# Design review: a nanobody against an alpha/beta hydrolase

The nanobody covered a surface of the alpha/beta hydrolase made mostly of loops, with adjoining helices and a short stretch of strand. Aromatic and methionine side chains lay there among lysines and acidic residues. Nothing was measured: every structure and every effect on binding came from a model's prediction.

Target sequence: MKAKRTKINDIPAIIAGEPSDKAFLYIHGKMGYKEEAYNFAQYACPQGYQVIAIDLPEHGDRKNSKEKLLPWMAAPEIKRTYELLSERYSSISVCAVSIGTWFSMLALQDKKIDKAMFISPIVDMEKLICTMMEWAGVTEEELAERIKIPTDFGETLNWNYLSWVRKNPYKWDKPTDIIYGGKDNMTPRETIERFSKSCATTLTVMEKGEHWFHTPEQMKVLNRWMKANVQE

Starting nanobody sequence: QVQLQESGGGLVQAGGSLRLSCAASGNTDRIGYMGWYRQAPGKEREFVAGIYAFAPNYADSVKGRFTISRDNAKNTVYLQMNSLKPEDTAVYYCAATDRLTGPEYWGQGTQVTVSS

Structure prediction before any mutation:
């Protein structure tokens, strides 16, 4: 598969596939990086797409950056990337993972997207933050007072982040294919089912799948889903 | 390269508790998943608990008894094991996964023995 490393608006990026008028923009999740897109590209590129992937703040080639993975940073970067791509491609689709799905929806809700493919999406960030507060034994009153509370699972709860989420709803009406793990502990089943009824074209559930598909069996299911859904 | 070092194993009576630790060193910047697996004599290695970013997940056999936690500043995960049973006897292995390469990094293992 043909691939090159580049920068898009000074953001580290890769471009995979032969020149085409059709593109998939690939947005990784937390703890991810742009090279993950090569797995997706092996299915998308034979269908005539180029796959463009960027590193989000704090990730990949930006791991030592002072920029933090925040929605008011990531979403504008995705939007600007889309705008540049719209000058070169007549068809733009999105593949996104976990928190990258939420950032993509924030950035692209008012843009022309031919389709979206979402892997383990985050569709209710407020609910997820409240779930993390529950895991940490942190009340809303405590968080509002202390602003930032570190946890024993590697995250710092942030009142300003929660407040921003509440003030910045999104509306997503794009054709969307979803794969969801039935054991996903970040997005409740009822939440993803409600989201998929409002906008999704398909919802594929692997009942024993996790939030992150990583075992050989989970990867077989994910890869089959990718191959099936990149076809027109 | 990533190296994983487990500690905290030992011998304990049924109903007791142990806390395992796994420290990661080396090129840890692309490690998103860390977890614990175990292997009893004559059995295949099986999943126990894992944490991806901040979300814990557990095998059904240990839910409610084991708790996984993570200290990102120390690149360390912990497994608090309560209400231990003889069937929890195994070598416990720490694992970490680089999202790009797929292959997991494995520690050398720590023995946990639960006597009746």
């Amino acid at each position: 598969m043909k691939a090159k490393r580049t920068k898009i608006n000074d953001i580290p990026a890769i471009i995979a596939g032969e020149p085409s008028d059709k593109a998939f923009l690939y947005i990784h999740g937390k703890m991810g990086y742009k090279e993950e897109a090569y797995n997706f590209a092996q299915y998308a590129c034979p269908q005539g797409y180029q796959v463009i992937a960027i590193d989000l703040p704090e990730h990949g080639d930006r791991k030592n950056s002072k920029e933090k993975l925040l929605p008011w940073m990531a979403a504008p970067e995705i939007k600007r990337t889309y705008e540049l791509l719209s000058e070169r491609y007549s068809s733009i689709s999105v593949c996104a993972v976990s928190i990258g799905t939420w950032f993509s929806m924030l950035a692209l809700q008012d843009k022309k997207i031919d389709k979206a493919m979402f892997i383990s999406p985050i569709v209710d960030m407020e609910k997820l933050i409240c779930t993390m507060m529950e895991w940490a034994g942190v009340t809303e009153e405590e968080l509002a007072e202390r602003i930032k509370i570190p946890t024993d699972f590697g995250e710092t709860l942030n009142w300003n982040y929660l407040s921003w989420v509440r003030k910045n709803p999104y509306k997503w009406d794009k054709p969307t294919d979803i794969i969801y793990g039935g054991k996903d502990n970040m997005t409740p089943r009822e939440t993803i089912e409600r989201f998929s009824k409002s906008c999704a074209t398909t919802l594929t559930v692997m009942e024993k799948g996790e939030h992150w598909f990583h075992t050989p069996e989970q990867m077989k299911v994910l890869n089959r889903w990718m191959k099936a859904n990149v076809q027109e | 390269q990533v190296q994983l070092q487990e500690s905290g194993g030992g011998l304990v009576q049924a109903g007791g508790s142990l806390r395992l630790s796994c420290a990661a060193s080396g090129n840890t910047d692309r490690i998103g998943y860390m977890g614990w697996y175990r292997q009893a004599p004559g059995k295949e290695r099986e999943f126990v608990a894992g944490i991806y970013a901040f979300a814990p997940n557990y095998a059904d056999s240990v839910k409610g008894r084991f708790t996984i936690s993570r200290d990102n500043a120390k690149n360390t995960v912990y497994l608090q094991m309560n209400s231990l049973k003889p069937e929890d006897t195994a070598v416990y292995y720490c694992a970490a996964t680089d999202r790009l390469t797929g292959p997991e990094y494995w520690g050398q293992g720590t023995q946990v023995t639960v006597s009746s």

At the start, the binder's CDR2 loop lay against target Trp135, Phe153 and Met186, while its framework met target Asp152 and Gly154. CDR1 and CDR3 both reached target Tyr33 and Trp212. All changes were made in the binder, and each mutant was compared with the parent, the best design up to that point.

## 1. p.Tyr33Leu/p.Gly102Arg

The p.Tyr33Leu/p.Gly102Arg mutant came out ahead in the prediction and became the parent. In CDR1, Leu33 kept the tyrosine's contact with target Trp212 but not with His214. In CDR3, where glycine had made no lasting contact, Arg102 lay against target Trp212, His214 and Met219 and hydrogen-bonded to the Phe213 backbone.

Binder Arg99 also gained a hydrogen bond to the target Met31 backbone, while binder Tyr52 and Asp98 lost theirs to target Lys30 and Tyr33. The new arginine's reach plausibly helped, but the two changes were not separated here.

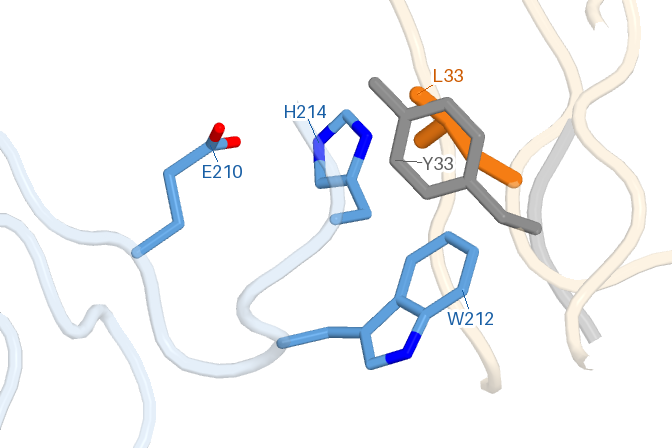
The p.Tyr33Leu change, with the old side chain in gray, the new one in orange and target Glu210, Trp212 and His214 in blue. Throughout, dashed lines are the polar contacts of just the one model drawn; the text counts only contacts that most of the models share.

## 2. p.Leu33Asn

The p.Leu33Asn change was computed to be unfavorable and was dropped. Binder Leu33 had rested on target Trp212, and a polar amide probably suited that ring less well. The mutant could not be placed reliably, so its contacts were unknown.

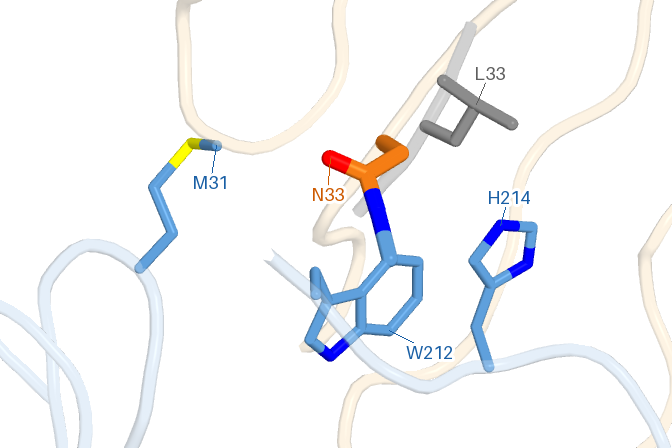
The p.Leu33Asn change beside target Met31, Trp212 and His214.

## 3. p.Phe54Leu

The p.Phe54Leu change was predicted to be strongly deleterious, so phenylalanine stayed. This CDR2 ring had nestled among target Leu128, Met132, Trp135, Phe153, Glu155 and Met186. No dependable structure emerged with leucine. As leucine is also hydrophobic, this largely nonpolar pocket seemed to need the ring's size or flat shape as well.

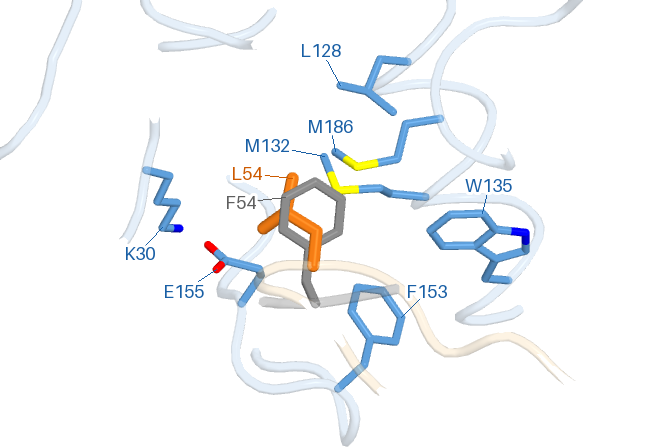
The p.Phe54Leu change among target Leu128, Met132, Trp135, Phe153 and Met186.

## 4. p.Leu33Ile/p.Tyr52Arg

The p.Leu33Ile/p.Tyr52Arg mutant fell far behind in the prediction and was set aside. In the parent, both binder residues touched target Trp212, and Tyr52 in CDR2 also met target Met186. A charge on this nonpolar patch or isoleucine's different branching could have spoiled the fit, but the mutant's placement was too uncertain to tell.

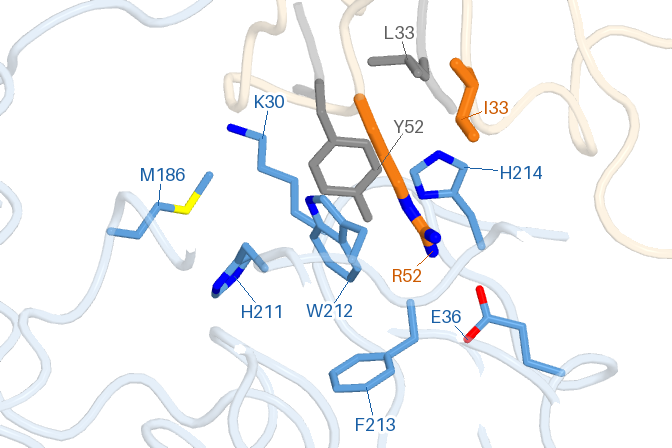
The p.Leu33Ile/p.Tyr52Arg changes near target Met186, His211, Trp212 and His214.

## 5. p.Thr97Leu/p.Arg99Phe

Together, p.Thr97Leu/p.Arg99Phe were predicted to destabilize the complex greatly, and neither was kept. In CDR3, Thr97 had touched target Trp212, while Arg99 had run along target Met31, Gly32 and Trp212, bonding to the Met31 backbone and forming a salt bridge with Glu36. Phenylalanine could supply neither polar interaction, and leucine added bulk. Without a credible arrangement of the mutant, either remained a possible cause.

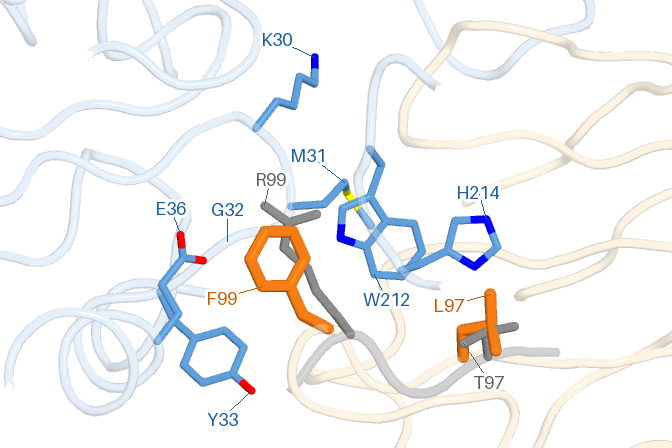
The p.Thr97Leu/p.Arg99Phe changes with target Met31, Gly32, Glu36 and Trp212.

## 6. p.Ile51Leu

The p.Ile51Leu change was predicted to be neutral, and the parent stood. Ile51 in CDR2 leaned on target Phe153, whereas leucine only grazed it. Close packing at this spot apparently contributed little.

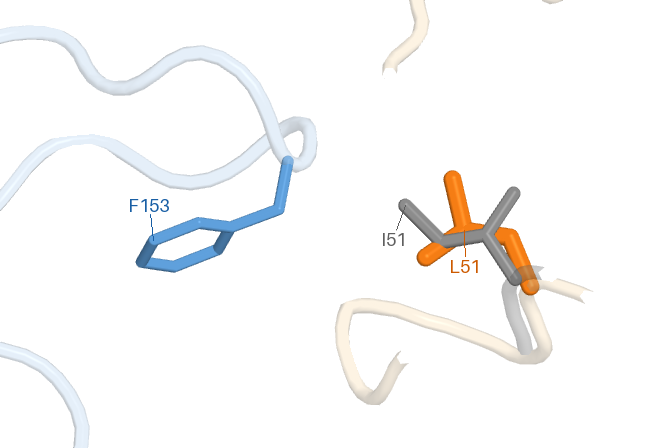
The p.Ile51Leu change next to target Phe153.

## 7. p.Leu33Glu

The p.Leu33Glu mutant underperformed in silico and was not retained. Glutamate still touched target Trp212 and added a hydrogen bond to His214. Binder CDR3 gained contacts with target Tyr33 and Glu36, while binder Phe54 lost target Trp135. That loss, or the cost of stripping water from a carboxylate beside an aromatic ring, may have outweighed the additions.

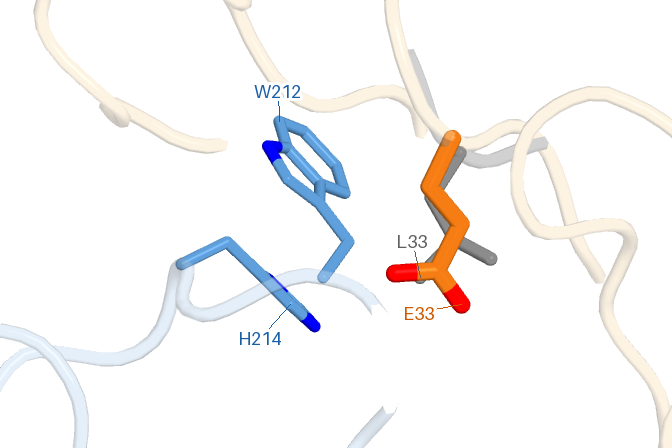
The p.Leu33Glu change beside target Trp212 and His214.

## 8. p.Leu33Arg/p.Arg102Tyr

The pair p.Leu33Arg/p.Arg102Tyr was computed to be unfavorable, leaving the parent in place. Binder Arg33 kept the contact with target Trp212, reached His214 and formed a salt bridge with Glu210. Binder Tyr102 covered the same residues as the arginine it replaced but lacked the hydrogen bond to the target Phe213 backbone. The missing bond or the charge at binder position 33 could each have been responsible.

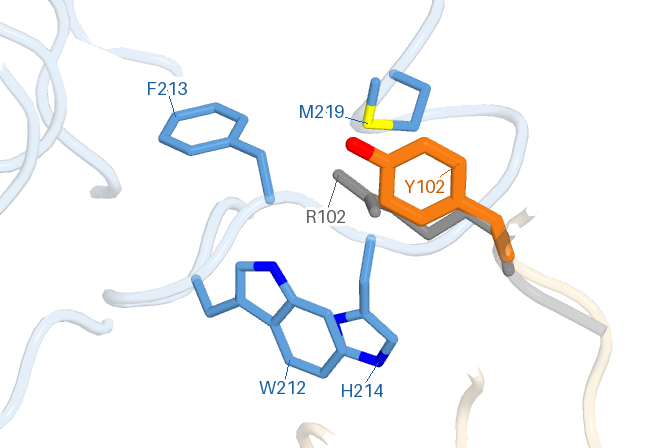
The p.Arg102Tyr change with target Trp212, Phe213, His214 and Met219.

## 9. p.Arg102Ile

With p.Arg102Ile, the mutant came out behind in the prediction, so arginine remained. Isoleucine touched target Thr215 and Pro216 instead of Trp212, His214 and Met219, and the bond to the Phe213 backbone disappeared. Binder Arg99 also lost its hold on target Met31. As with tyrosine, the result suggested that this site favored a long side chain able to donate a hydrogen bond to the target backbone.

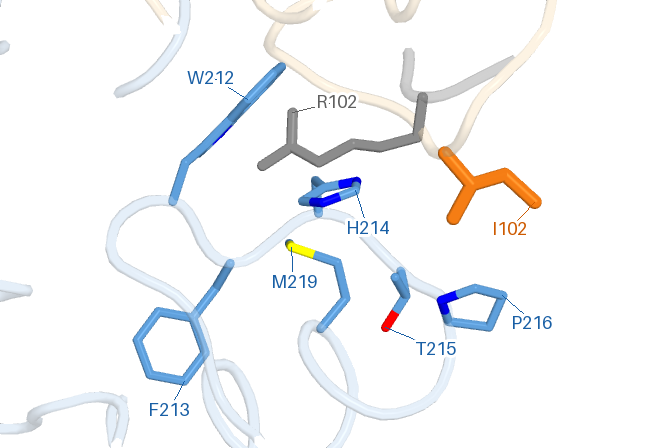
The p.Arg102Ile change near target Trp212, Phe213, His214, Thr215, Pro216 and Met219.

## 10. p.Pro56Ala/p.Thr97Trp

The p.Pro56Ala/p.Thr97Trp combination was predicted to be deleterious and was discarded. In CDR2, Ala56 preserved the backbone hydrogen bond to target Asn185, but it and binder Ala55 no longer reached target Trp135. Binder Trp97 spread from target Trp212 onto His214, and hydrogen bonds appeared elsewhere. Uncovering target Trp135, losing proline's rigidity or accommodating the large indole may have cost more than these contacts returned.

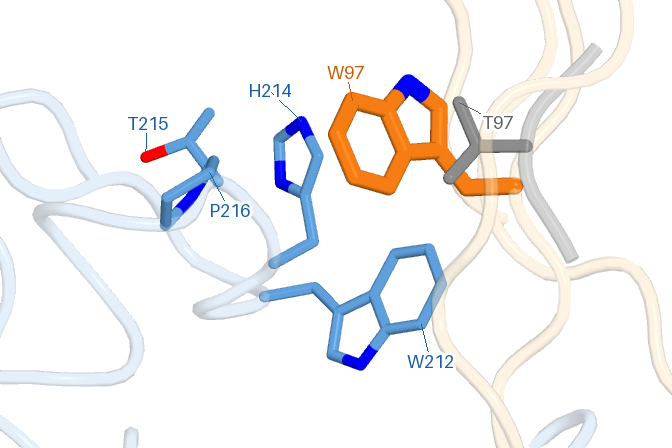
The p.Thr97Trp change with target Trp212, His214, Thr215 and Pro216.

## 11. p.Arg30Tyr/p.Arg99Ser

The p.Arg30Tyr/p.Arg99Ser mutant underperformed severely in silico and went no further. Arg30 in CDR1 had touched and hydrogen-bonded to target Tyr33, and binder Arg99 had spanned target Met31, Glu36 and Trp212. Serine was probably too short for that span, although this double mutant gave no trustworthy structure and could not separate the two effects.

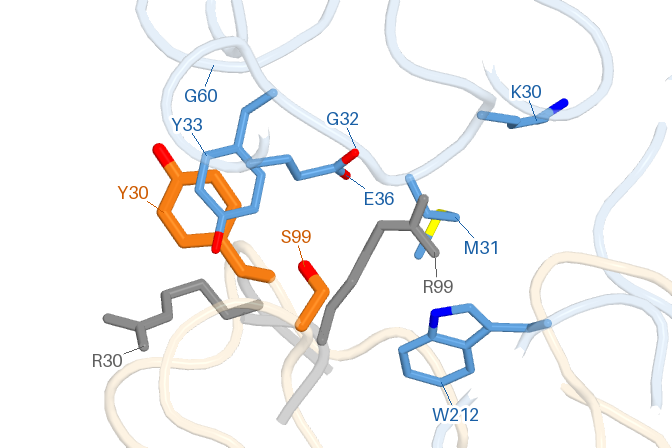
The p.Arg30Tyr/p.Arg99Ser changes near target Met31, Tyr33, Glu36 and Trp212.

## 12. p.Arg99Lys

The p.Arg99Lys mutant drew about level with the parent in the prediction, and arginine was retained. Lysine lay along target Met31, Gly32 and Trp212 without the bond to the Met31 backbone or the Glu36 salt bridge. Those particular bonds thus appeared dispensable when a long, positively charged side chain still filled the space.

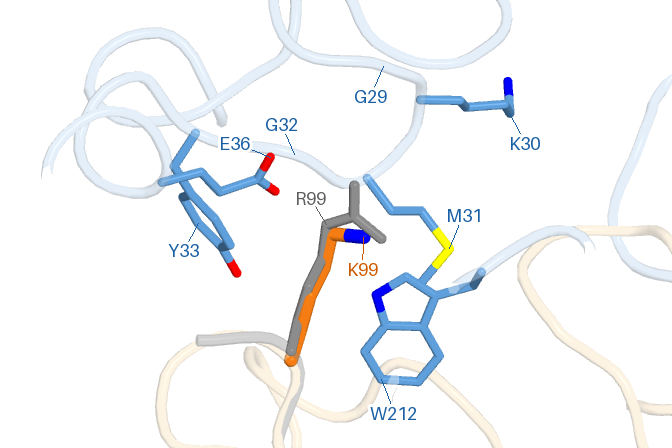
The p.Arg99Lys change beside target Met31, Gly32, Glu36 and Trp212.

## 13. p.Arg30Ile

The p.Arg30Ile change was computed to be neutral and was not adopted. Isoleucine gave up the arginine's packing and hydrogen bond with target Tyr33 and found no lasting replacement. This CDR1 contact therefore seemed to bear little load.

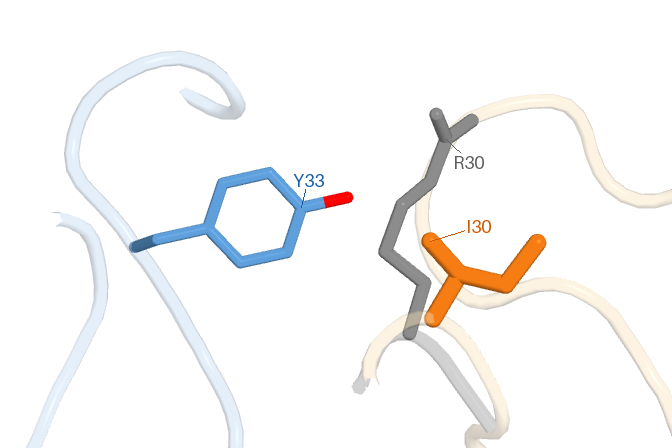
The p.Arg30Ile change with target Tyr33.

## 14. p.Arg99Ser

On its own, p.Arg99Ser was predicted to destabilize the complex greatly, and the parent was unchanged. The mutant had no reliable position on the target. This change was enough to account for a setback like that of mutant 11. Since lysine had been tolerated, the likely loss was length along target Met31, Gly32 and Trp212, positive charge near Glu36, or both.

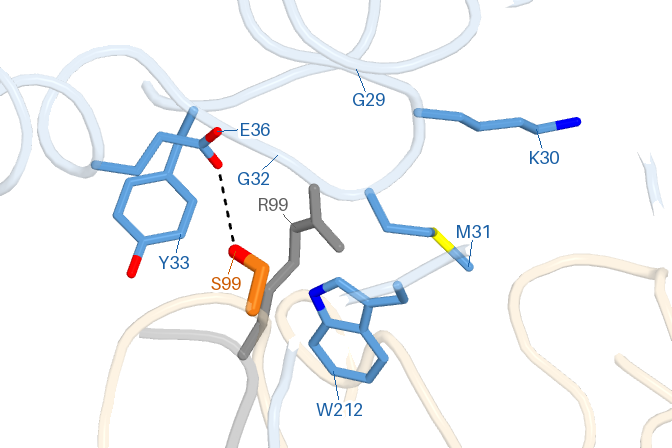
The p.Arg99Ser change among target Met31, Gly32, Glu36 and Trp212.

## 15. p.Thr97Val

The p.Thr97Val mutant outperformed the parent in silico and replaced it. Both side chains rested on target Trp212, so the contacts alone did not explain the gain. Valine has nearly the shape of threonine with a methyl in place of the hydroxyl, which may have suited the indole ring better without adding much bulk.

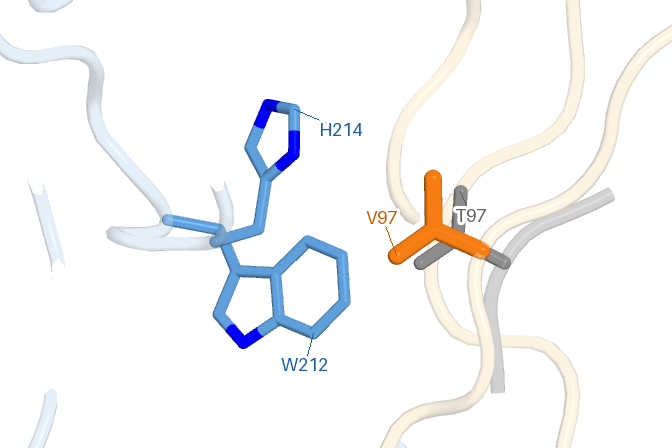
The p.Thr97Val change next to target Trp212 and His214.

## 16. p.Pro103Glu

The p.Pro103Glu change was predicted to be beneficial and was carried into the parent. Neither residue at this CDR3 position touched the target consistently, so no direct contact explained the result. Altered loop flexibility or overall charge was a possible cause.

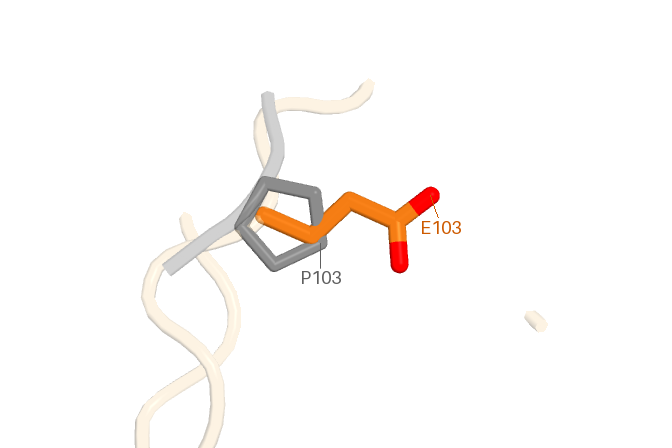
The p.Pro103Glu change, with no target residue near enough to be drawn.

## 17. p.Arg30Gly/p.Tyr52Arg

The p.Arg30Gly/p.Tyr52Arg mutant came out far behind in the prediction and was rejected. Binder Gly30 lost what had become a glancing contact with target Tyr33. Binder Arg52 stayed on target Trp212 but traded Met186 and His211 for Met31 and a hydrogen bond to the Lys30 backbone. Meanwhile, binder Arg99 lost target Gly32 and its salt bridge with Glu36.

The new arginine may have crowded or repelled binder Arg99. Mutants 4 and 13 also pointed toward p.Tyr52Arg as the cause, but it was never tested alone.

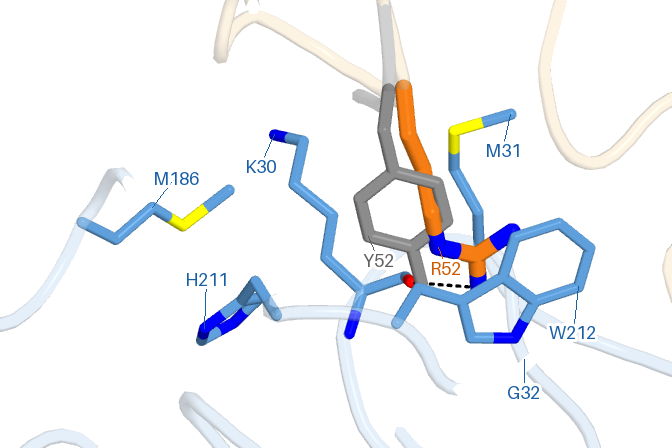
The p.Tyr52Arg change with target Lys30, Met31, Met186, His211 and Trp212.

## The final design

The best design was mutant 16, carrying p.Tyr33Leu/p.Thr97Val/p.Gly102Arg/p.Pro103Glu. It came out far ahead of the starting nanobody in the prediction, and its interface was modelled with confidence.

Final sequence: QVQLQESGGGLVQAGGSLRLSCAASGNTDRIGLMGWYRQAPGKEREFVAGIYAFAPNYADSVKGRFTISRDNAKNTVYLQMNSLKPEDTAVYYCAAVDRLTREEYWGQGTQVTVSS

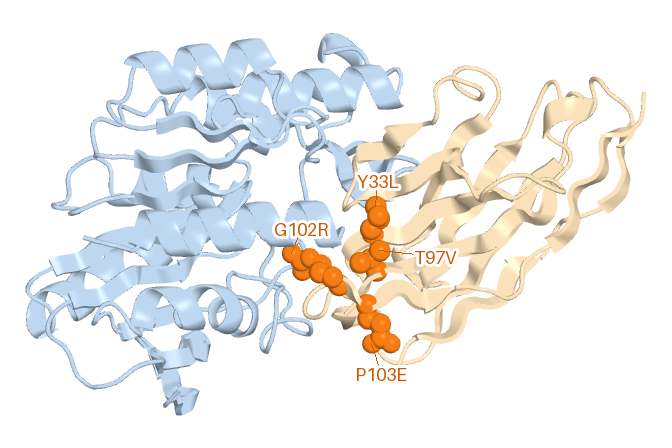
The whole final complex, with the target in pale blue, the binder in pale orange and the side chains that differ from the start as orange spheres.

## What the target wanted from a binder

The predictions favored an interface anchored by binder positions 54 and 99. Position 54 called for phenylalanine's large ring in the pocket around target Met132, Trp135 and Phe153. Position 99 called for a long, positive side chain, arginine or lysine, along target Met31 and Gly32. Leucine at the first and serine at the second carried large predicted penalties.

Around target Trp212, the predictions favored modest nonpolar residues, binder Leu33 and Val97, with binder Arg102 reaching the target Phe213 backbone. Binder Tyr52 seemed worth keeping, and Glu103 was favored despite having no steady contact. Binder positions 30 and 51 tolerated the single changes tried.

The predictions argued against asparagine or glutamate at binder position 33 and isoleucine at 102. Arginine at 33 or 52, larger residues at 97, phenylalanine at 99, tyrosine at 102 and alanine at 56 were suspect, though seen only in pairs. Several mutants gained hydrogen bonds or a salt bridge and still fell behind, so the predictions favored preserving the nonpolar fit over adding polar contacts.